Antibody mutations against a plant leucine-rich repeat protein

A surface that mixes oily side chains with small polar ones and exposed backbone poses a chemical problem: a binder has to cover the nonpolar parts while replacing the hydrogen bonds that the polar parts make with water. Here that surface belongs to a leucine-rich repeat-containing N-terminal plant-type domain-containing protein from Pentapetalae, and the binder is an antibody Fv.

Target sequence, possibly one domain of the protein: MNLTGTIPPHLGNLSFLVRLEFGNNSFHGTLPQELSRLRRLTRVSFANNIFVGTIPSWFGSLSKLQRMRLNGNQFSGSIPTAIFNLSALQGIDLSQGRS

Starting heavy and light chains: VH: QVQLQESGPGLVAPSQSLSITCTVSGFSLSKFPMNWVRQPPGKGLEWLGMIRKDGSTSYNSALKSRLSISKDNSKSQVFLKMNSLHTDDTARYYCARSVLGLFPYWGQGTTVTVSS VL: DIVLTQSPASLSASVGETVTITCRASGNIYNYLAWYQQKQGKSPQLLVYYTSPLIDGVPSRFSGSGSGTQYSLKINSLQPDDFGSYYCQHYYSSITFGGGTKLEIK

Backbone model:
């Protein structure tokens, strides 16, 4: 599947979501702040797209998050310290290059 | 704001026991593992052990027989006890909060001198 | 248990120089390698996670690299604030710190 476009901010209204799987597409733009409303998320993947901007600090508000993949994008900057406040976190991949 | 503060005896005689308290604020001990790390004067960092969210512990194998880590979630306190002290146990003792085996948050440490 | 060997144990350098500190693991740690800076009299501060990504607030003149058993931290254009001790730490199978590298002003 090779979807294009941006992540719609209205996705943040789907408060029942436990997982977001947008990996391996051609999505661009930034990750909308409205996703911080999805407090039930345990897994997110935005891996292997063309997202830009900084890695959002609002990921730190997703208190149930266990797995997070942002690898293979064009994010810039350093890792927000807020991510280290995620008490349920089991794994992260924030690299912008494959190793 | 995450804060960690160690409090210990300063000076302890050889063969006695060491007790250090780490008081935390800005988070719950039920949500994060806590670790003890020491640093002898002029030397490197040595991980001593951890207490997990559920109260289970793991220790540095070389020191395991002398170490005990416990906590009181309601008082926001983590405790280190070390028995049978030697002068080699002179060090700065840190508590640190971990996630994924990483230590982004440390206390300022407390110095313990083991001397007659 | 995997042992981390840092080199050099100490080095002297001037402001503006570029230095590289190495960390060798006795077995593959699959990039689960972090770097810490400790300034004199202070607690350690996490700089690098998973070999290369920098923690927020760390200057871009720091760069981590490596794979397998060989890892390094490079500091370009040293600033006065960069002097202190540096520790690698793996978190692959257990928690172990390297012996440290003391970086002193020449």
């Amino acid at each position: 599947m090779n979807l294009t476009g941006t992540i719609p901010p209205h996705l943040g209204n789907l408060s029942f979501l436990v997982r977001l799987e947008f990996g391996n597409n051609s999505f661009h733009g930034t990750l909308p702040q409205e996703l911080s409303r999805l407090r039930r998320l345990t897994r997110v993947s935005f891996a292997n797209n063309i997202f830009v901007g900084t890695i959002p600090s609002w990921f730190g508000s997703l208190s149930k998050l266990q797995r997070m993949r942002l690898n293979g994008n064009q994010f810039s900057g350093s890792i927000p310290t807020a991510i280290f406040n995620l008490s349920a976190l089991q794994g992260i991949d924030l690299s912008q290059g494959r190793s | 704001q995450v804060q960690l503060q160690e409090s210990g005896p300063g000076l302890v005689a050889p063969s006695q026991s060491l007790s250090i308290t780490c008081t935390v604020s800005g988070f719950s001990l039920s949500k994060f593992p806590m670790n003890w790390v020491r640093q002898p004067p002029g030397k490197g960092l040595e991980w001593l052990g951890m207490i997990r969210k559920d109260g289970s512990t793991s220790y540095n194998s070389a020191l395991k027989s002398r170490l005990s880590i416990s906590k009181d979630n309601s008082k926001s306190q983590v405790f280190l006890k070390m028995n049978s002290l030697h002068t080699d146990d002179t060090a700065r003792y840190y508590c640190a909060r971990s996630v994924l085996g990483l230590f982004p948050y440390w206390g300022q440490g407390t110095t313990v001198t083991v001397s007659s | 248990d995997i042992v981390l060997t840092q080199s050099p144990a100490s080095l002297s350098a001037s402001v503006g120089e570029t230095v590289t500190i190495t960390c060798r693991a006795s077995g593959n740690i699959y990039n689960y390698l972090a770097w810490y800076q400790q300034k004199q009299g202070k607690s350690p501060q996490l700089l690098v996670y998973y070999t290369s990504p920098l923690i927020d607030g760390v200057p871009s003149r720091f760069s981590g690299s490596g794979s397998g058993t060989q890892y390094s931290l490079k500091i370009n254009s040293l600033q006065p604030d960069d002097f202190g001790s540096y520790y690698c730490q793996h978190y692959y199978s257990s928690i172990t710190f390297g012996g440290g590298t003391k970086l002193e002003i020449k």

Numbering is sequential along each chain and follows no antibody scheme. Every structure is computed, and every binding outcome is inferred from those models without measurement.

1. Does mutating heavy-chain valine 99 to leucine tend to improve or spoil binding? Prediction: It tends to improve it. In CDR-H3, valine rests against target Phe84, while leucine touches both Phe84 and target Leu89. The extra carbon probably lets it bridge the two hydrophobic side chains. This variant becomes the best design so far.

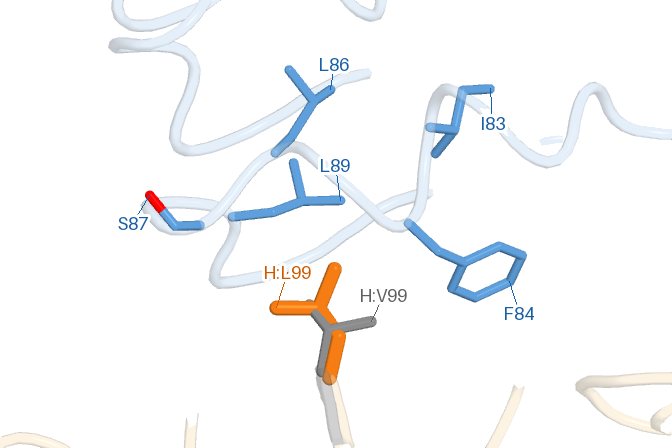
Heavy-chain valine 99 to leucine near target Phe84 and Leu89, with the old side chain gray, the new one orange and target residues blue. In every panel, a dashed line is a polar contact in that particular model; the text counts only contacts that most of the models share.

2. Imagine a variant that differs from the best design so far only by heavy-chain proline 104 to arginine. How would its affinity compare? Prediction: Much lower affinity. This CDR-H3 proline lies against target Phe84. The arginine variant cannot be placed reliably on the target, so its contacts are unknown, but a long, charged side chain plausibly fits badly beside that aromatic ring. Proline stays.

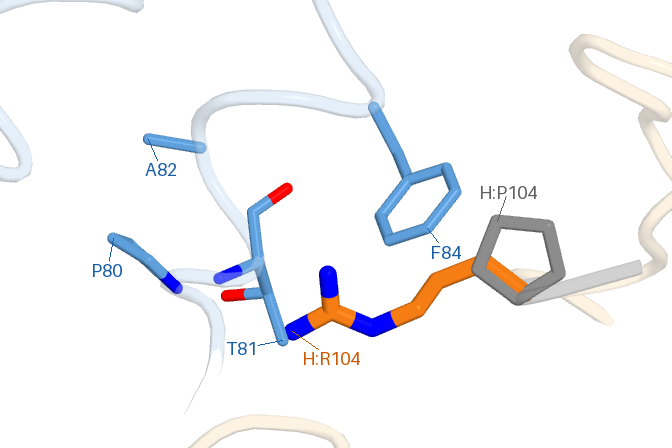
Heavy-chain proline 104 to arginine, laid onto the earlier design's pose, with target Pro80, Thr81, Ala82 and Phe84.

3. If light-chain tyrosine 49 were mutated to leucine, would the complex be more or less stable? Prediction: Far more stable. Tyrosine at this framework position contacts target Ile79 and Leu94, whereas leucine contacts target Ile79 and Phe84. A smaller, wholly nonpolar side chain may settle more easily into this hydrophobic patch. The mutation is carried forward.

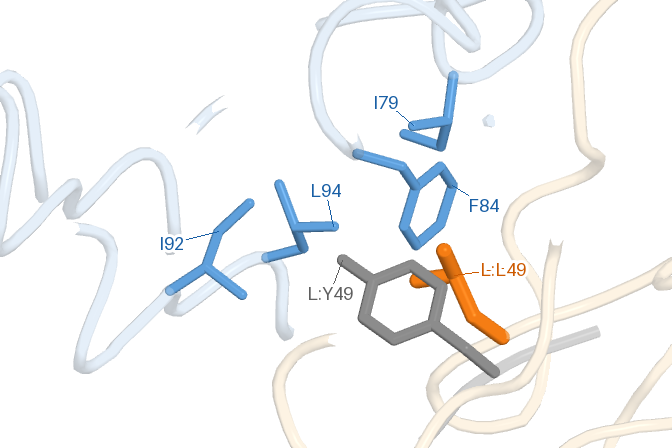
Light-chain tyrosine 49 to leucine among target Ile79, Phe84, Ile92 and Leu94.

4. Is combining heavy-chain proline 104 to threonine, light-chain leucine 49 to tyrosine and light-chain serine 52 to asparagine bad news for binding? Prediction: Yes, binding suffers badly. Beforehand, the proline touches target Phe84, the leucine touches target Ile79 and Phe84, and the serine in CDR-L2 has no consistent partner. The variant yields no trustworthy arrangement of the complex. Undoing the favorable leucine probably contributes, though the three effects cannot be separated. None of these mutations is kept.

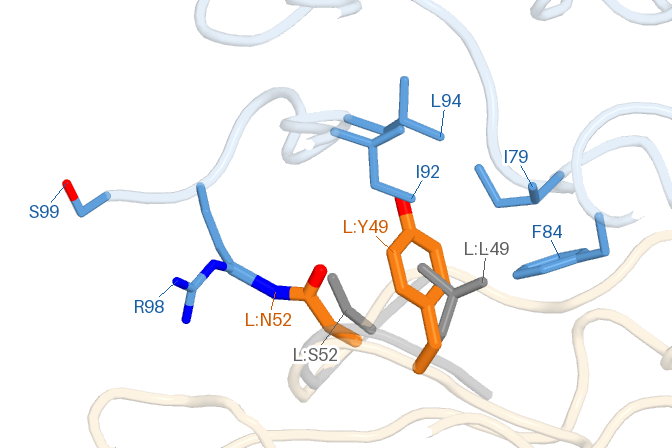
Light-chain leucine 49 to tyrosine and serine 52 to asparagine, with target Ile79, Phe84, Leu94 and Arg98.

5. With light-chain Leu49 now in place, does heavy-chain proline 104 to arginine tend to improve or spoil binding? Prediction: It tends to spoil it severely. Proline again starts against target Phe84, and arginine again leaves the binding geometry uncertain. The same result in both backgrounds suggests a need for proline's compact ring, its restraint on the loop, or both. The variant is dropped.

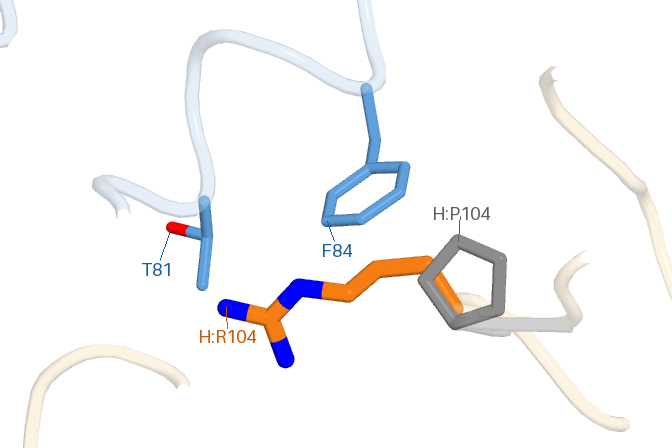
Heavy-chain proline 104 to arginine, superimposed on the earlier design's pose, beside target Thr81 and Phe84.

6. Picture a variant with heavy-chain phenylalanine 32 to leucine, arginine 97 to alanine and leucine 99 to serine. How would its affinity compare with the best design so far? Prediction: Much lower affinity. In CDR-H1, phenylalanine covers target Asn85 and Ser87, but its replacement only grazes target Phe84. In CDR-H3, arginine hydrogen-bonds to target Asn85 and the Phe84 backbone, while alanine makes no lasting contact. Serine still touches target Phe84 and bonds to its backbone, but loses target Leu89. Heavy-chain Tyr105 gains a hydrogen bond to target Asn85. The new bonds apparently cannot repay the combined losses, and the variant is set aside.

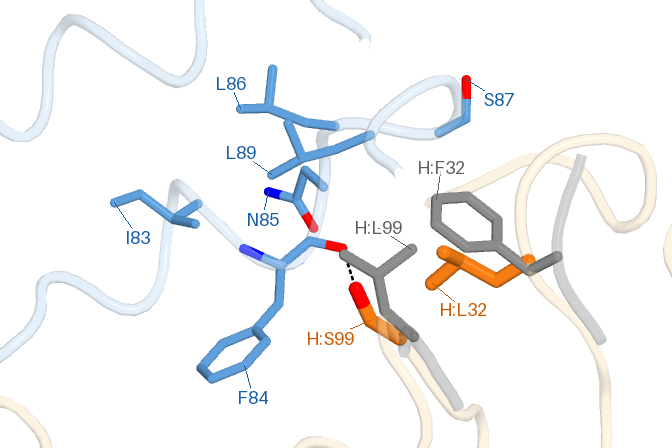
Heavy-chain leucine 99 to serine and phenylalanine 32 to leucine, with target Phe84, Asn85, Ser87 and Leu89.

7. If light-chain proline 53 were mutated to isoleucine, would the complex be more or less stable? Prediction: About equally stable. Isoleucine keeps this CDR-L2 position's contact with target Ile79 and adds target Leu94. Light-chain Asp56 also settles against target Ile79 and Pro80, but heavy-chain Leu100 leaves target Ile92. The gains and the loss may cancel, and the best design so far is unchanged.

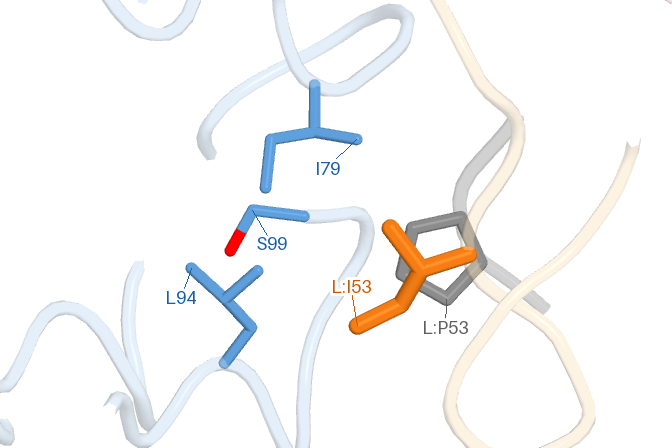
Light-chain proline 53 to isoleucine near target Ile79, Leu94 and Ser99.

8. Is heavy-chain lysine 31 to arginine bad news for binding? Prediction: No, it is neutral news. Both side chains reach from CDR-H1 to target Ser87, and arginine adds a hydrogen bond to it. The charge is unchanged, and the bond may do little more than replace one with water. Lysine is retained.

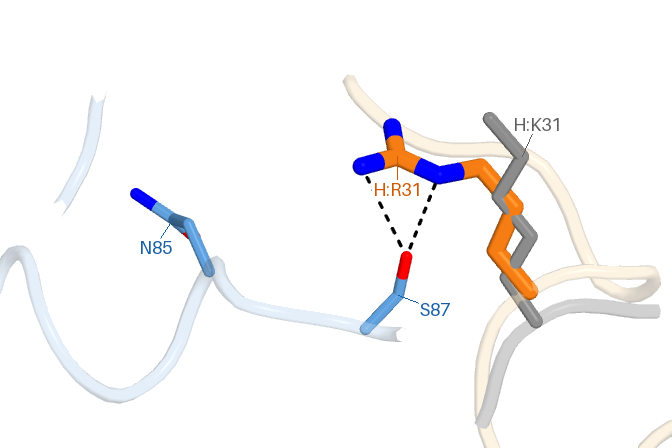
Heavy-chain lysine 31 to arginine beside target Asn85 and Ser87.

9. Do light-chain leucine 49 to tyrosine, proline 53 to alanine and isoleucine 55 to leucine together tend to improve or spoil binding? Prediction: They tend to spoil it greatly. Each position keeps its target partners: Ile79 and Phe84 for position 49, Ile79 for 53, and Phe84 for 55 in CDR-L2. The contacts therefore do not explain the drop. Variant 3 makes tyrosine a suspect, perhaps through poorer fit, but it is not isolated here. The variant is discarded.

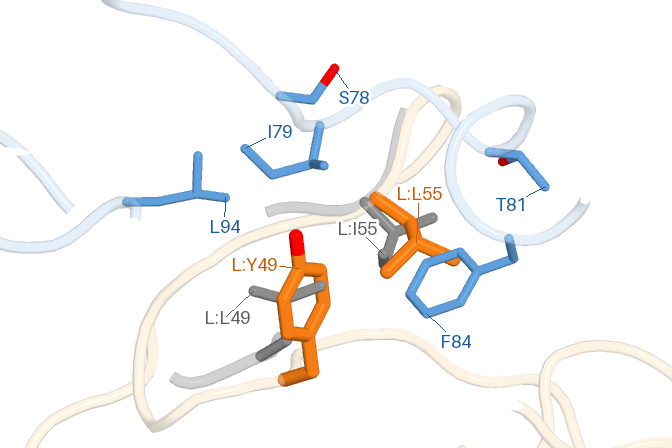
Light-chain leucine 49 to tyrosine and isoleucine 55 to leucine, with target Ile79, Thr81, Phe84 and Leu94.

10. Imagine the best design so far with light-chain tyrosine 32 to lysine, proline 53 to isoleucine and leucine 54 to phenylalanine. How would its affinity compare? Prediction: Higher affinity. Position 32, in CDR-L1, has no regular target contact either way. Isoleucine extends beyond target Ile79 to Leu94 and Gln96. Phenylalanine keeps leucine's backbone hydrogen bond with target Ile79, adds one with target Gly77 and leans on target Arg98. Light-chain Ser52 now touches target Gly97 and pairs backbones with Arg98, and light-chain Asp56 gains a bond to the target Ile79 backbone. In exchange, heavy-chain Leu100 loses target Ile92, and light-chain Leu49 and Tyr50 lose target Ile79 and Ser95, respectively. The broader grip of CDR-L2 probably outweighs those losses. Isoleucine alone is neutral in variant 7, which hints at phenylalanine or a joint effect without proving either. All three mutations are carried forward.

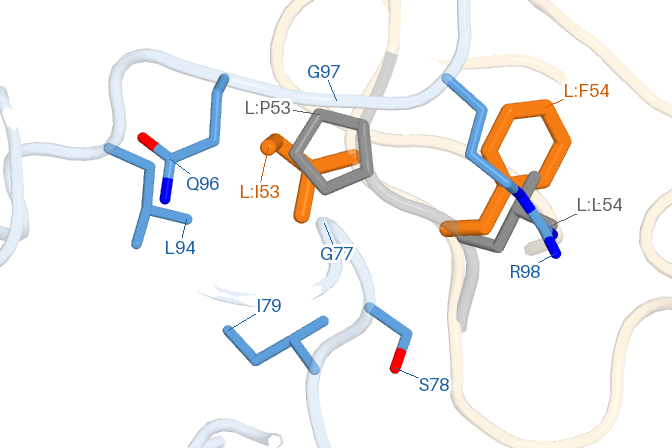
Light-chain proline 53 to isoleucine and leucine 54 to phenylalanine, with target Gly77, Ile79, Leu94, Gln96 and Arg98.

11. If light-chain serine 52 were mutated to aspartate, would the complex be more or less stable? Prediction: Less stable. Serine sits against target Gly97 and shares a backbone hydrogen bond with target Arg98, and aspartate holds neither. Light-chain Phe54 and Val58 also lose that arginine, while light-chain Asp56 trades a bond to the target Ile79 backbone for packing against target Ser78. Despite the opposite charges, a larger, strongly hydrated side chain may keep the backbones apart. Serine stays.

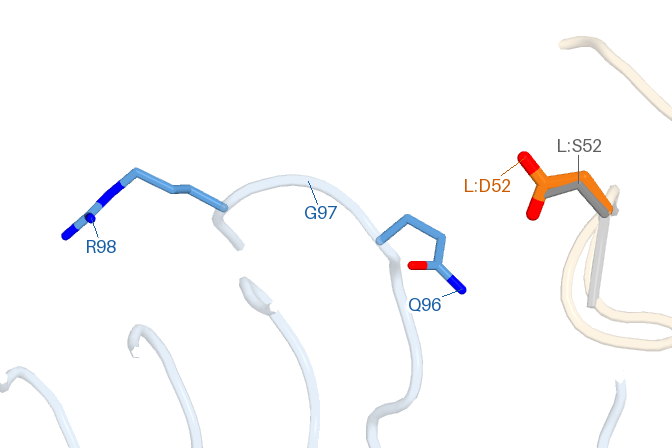
Light-chain serine 52 to aspartate near target Gln96, Gly97 and Arg98.

12. Is light-chain phenylalanine 54 to glutamate bad news for binding? Prediction: Yes, binding suffers. Glutamate preserves the backbone bond with target Ile79, but loses the one with target Gly77 and the contact with target Arg98. Light-chain Ser52 releases target Gly97 and Arg98, and light-chain Asp56 loses a bond to the target Ile79 backbone. No salt bridge appears, so the arginine seems better served by a broad ring to lie against than by a negative charge. Phenylalanine is retained.

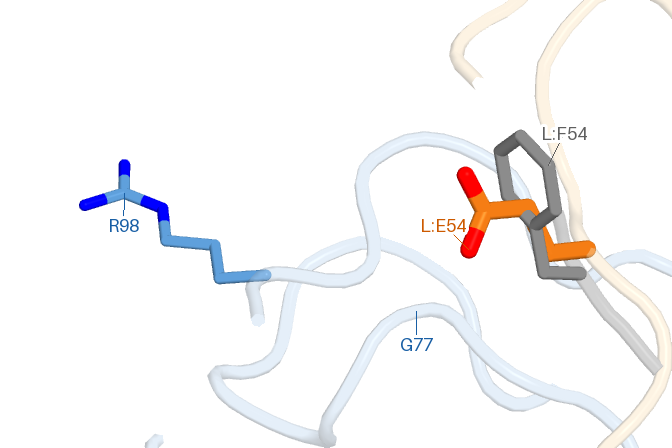
Light-chain phenylalanine 54 to glutamate with target Gly77 and Arg98.

13. Do heavy-chain leucine 102 to valine, light-chain leucine 49 to asparagine and light-chain serine 52 to glycine together tend to improve or spoil binding? Prediction: They tend to spoil it. Both leucines press against target Phe84. The shorter valine in CDR-H3 only brushes it, and the polar asparagine merely skims target Ile79. Glycine keeps the backbone bond with target Arg98 but loses target Gly97. Light-chain Ile55 and Pro59 gain contacts with target Ile79 and Arg98, respectively, while backbone groups of target Gly77 and Ile79 lose bonds. Thinner coverage of target Phe84 is a plausible cause, though no single mutation can be blamed. None is kept.

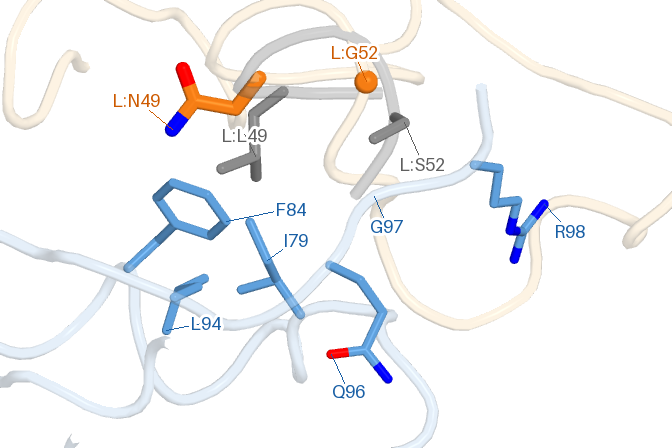
Light-chain serine 52 to glycine and leucine 49 to asparagine, with target Ile79, Phe84, Gly97 and Arg98.

14. Suppose a variant differs from the best design so far only by light-chain leucine 49 to methionine. How would its affinity compare? Prediction: Roughly unchanged. Leucine contacts target Phe84, and methionine contacts target Ile79 instead. Swapping one hydrophobic contact for another suggests that either nonpolar, nonaromatic side chain suits the position. Leucine stays.

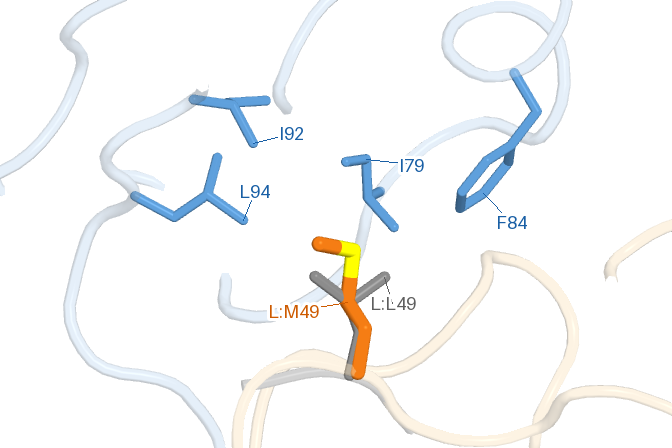
Light-chain leucine 49 to methionine among target Ile79, Phe84, Ile92 and Leu94.

15. If heavy-chain tyrosine 105 were mutated to threonine, would the complex be more or less stable? Prediction: Far less stable. This CDR-H3 tyrosine makes only glancing contact with target Thr81, Phe84 and Asn85, and threonine makes none that persists. Light-chain Leu49 and Asp56 gain packing against target Ile79 and Ser78, respectively, while the aspartate loses a bond to the target Ile79 backbone. These modest shifts do not explain so large a drop, though the ring may help support the loop. The mutation is not kept.

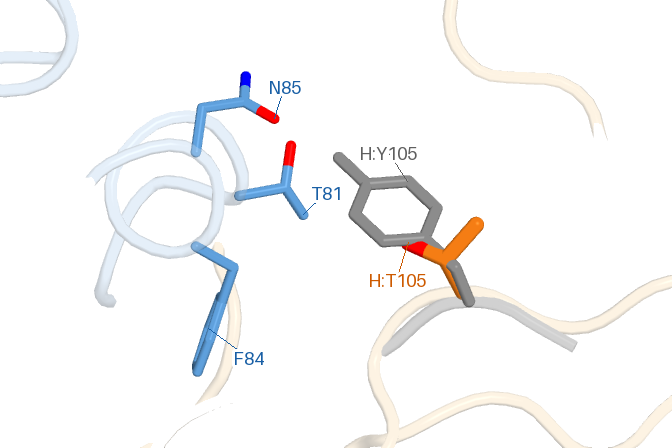
Heavy-chain tyrosine 105 to threonine near target Thr81, Phe84 and Asn85.

The best design overall is variant 10, which has a confidently modelled interface and is predicted to bind far better than the start. It carries heavy-chain Leu99 and light-chain Lys32, Leu49, Ile53 and Phe54.

Final sequences: VH: QVQLQESGPGLVAPSQSLSITCTVSGFSLSKFPMNWVRQPPGKGLEWLGMIRKDGSTSYNSALKSRLSISKDNSKSQVFLKMNSLHTDDTARYYCARSLLGLFPYWGQGTTVTVSS VL: DIVLTQSPASLSASVGETVTITCRASGNIYNKLAWYQQKQGKSPQLLVLYTSIFIDGVPSRFSGSGSGTQYSLKINSLQPDDFGSYYCQHYYSSITFGGGTKLEIK

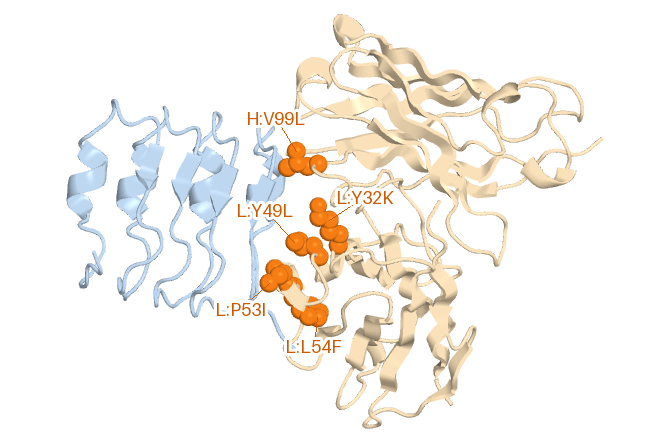
The final complex, with the target pale blue, the binder pale orange and side chains that differ from the start as orange spheres.

The predictions favor a snug, nonpolar enclosure for target Phe84, formed by heavy-chain Leu99, Leu102 and Pro104 with light-chain Leu46, Leu49 and Ile55. Methionine serves about as well at light-chain 49. Alongside, the favored design keeps heavy-chain Phe32 against target Asn85 and Ser87, heavy-chain Leu100 against target Leu89 and Gln90, and heavy-chain Arg97 and Lys53 as hydrogen-bond donors.

They also favor backbone pairing between CDR-L2 and target Gly77, Ile79 and Arg98, with a small serine at light-chain 52, an aromatic ring at 54 and a hydrogen-bonding aspartate at 56. They argue against acids at light-chain 52 or 54, tyrosine at light-chain 49, arginine at heavy-chain 104, and shrinking heavy-chain Tyr105 to threonine, however lightly that tyrosine touches the target.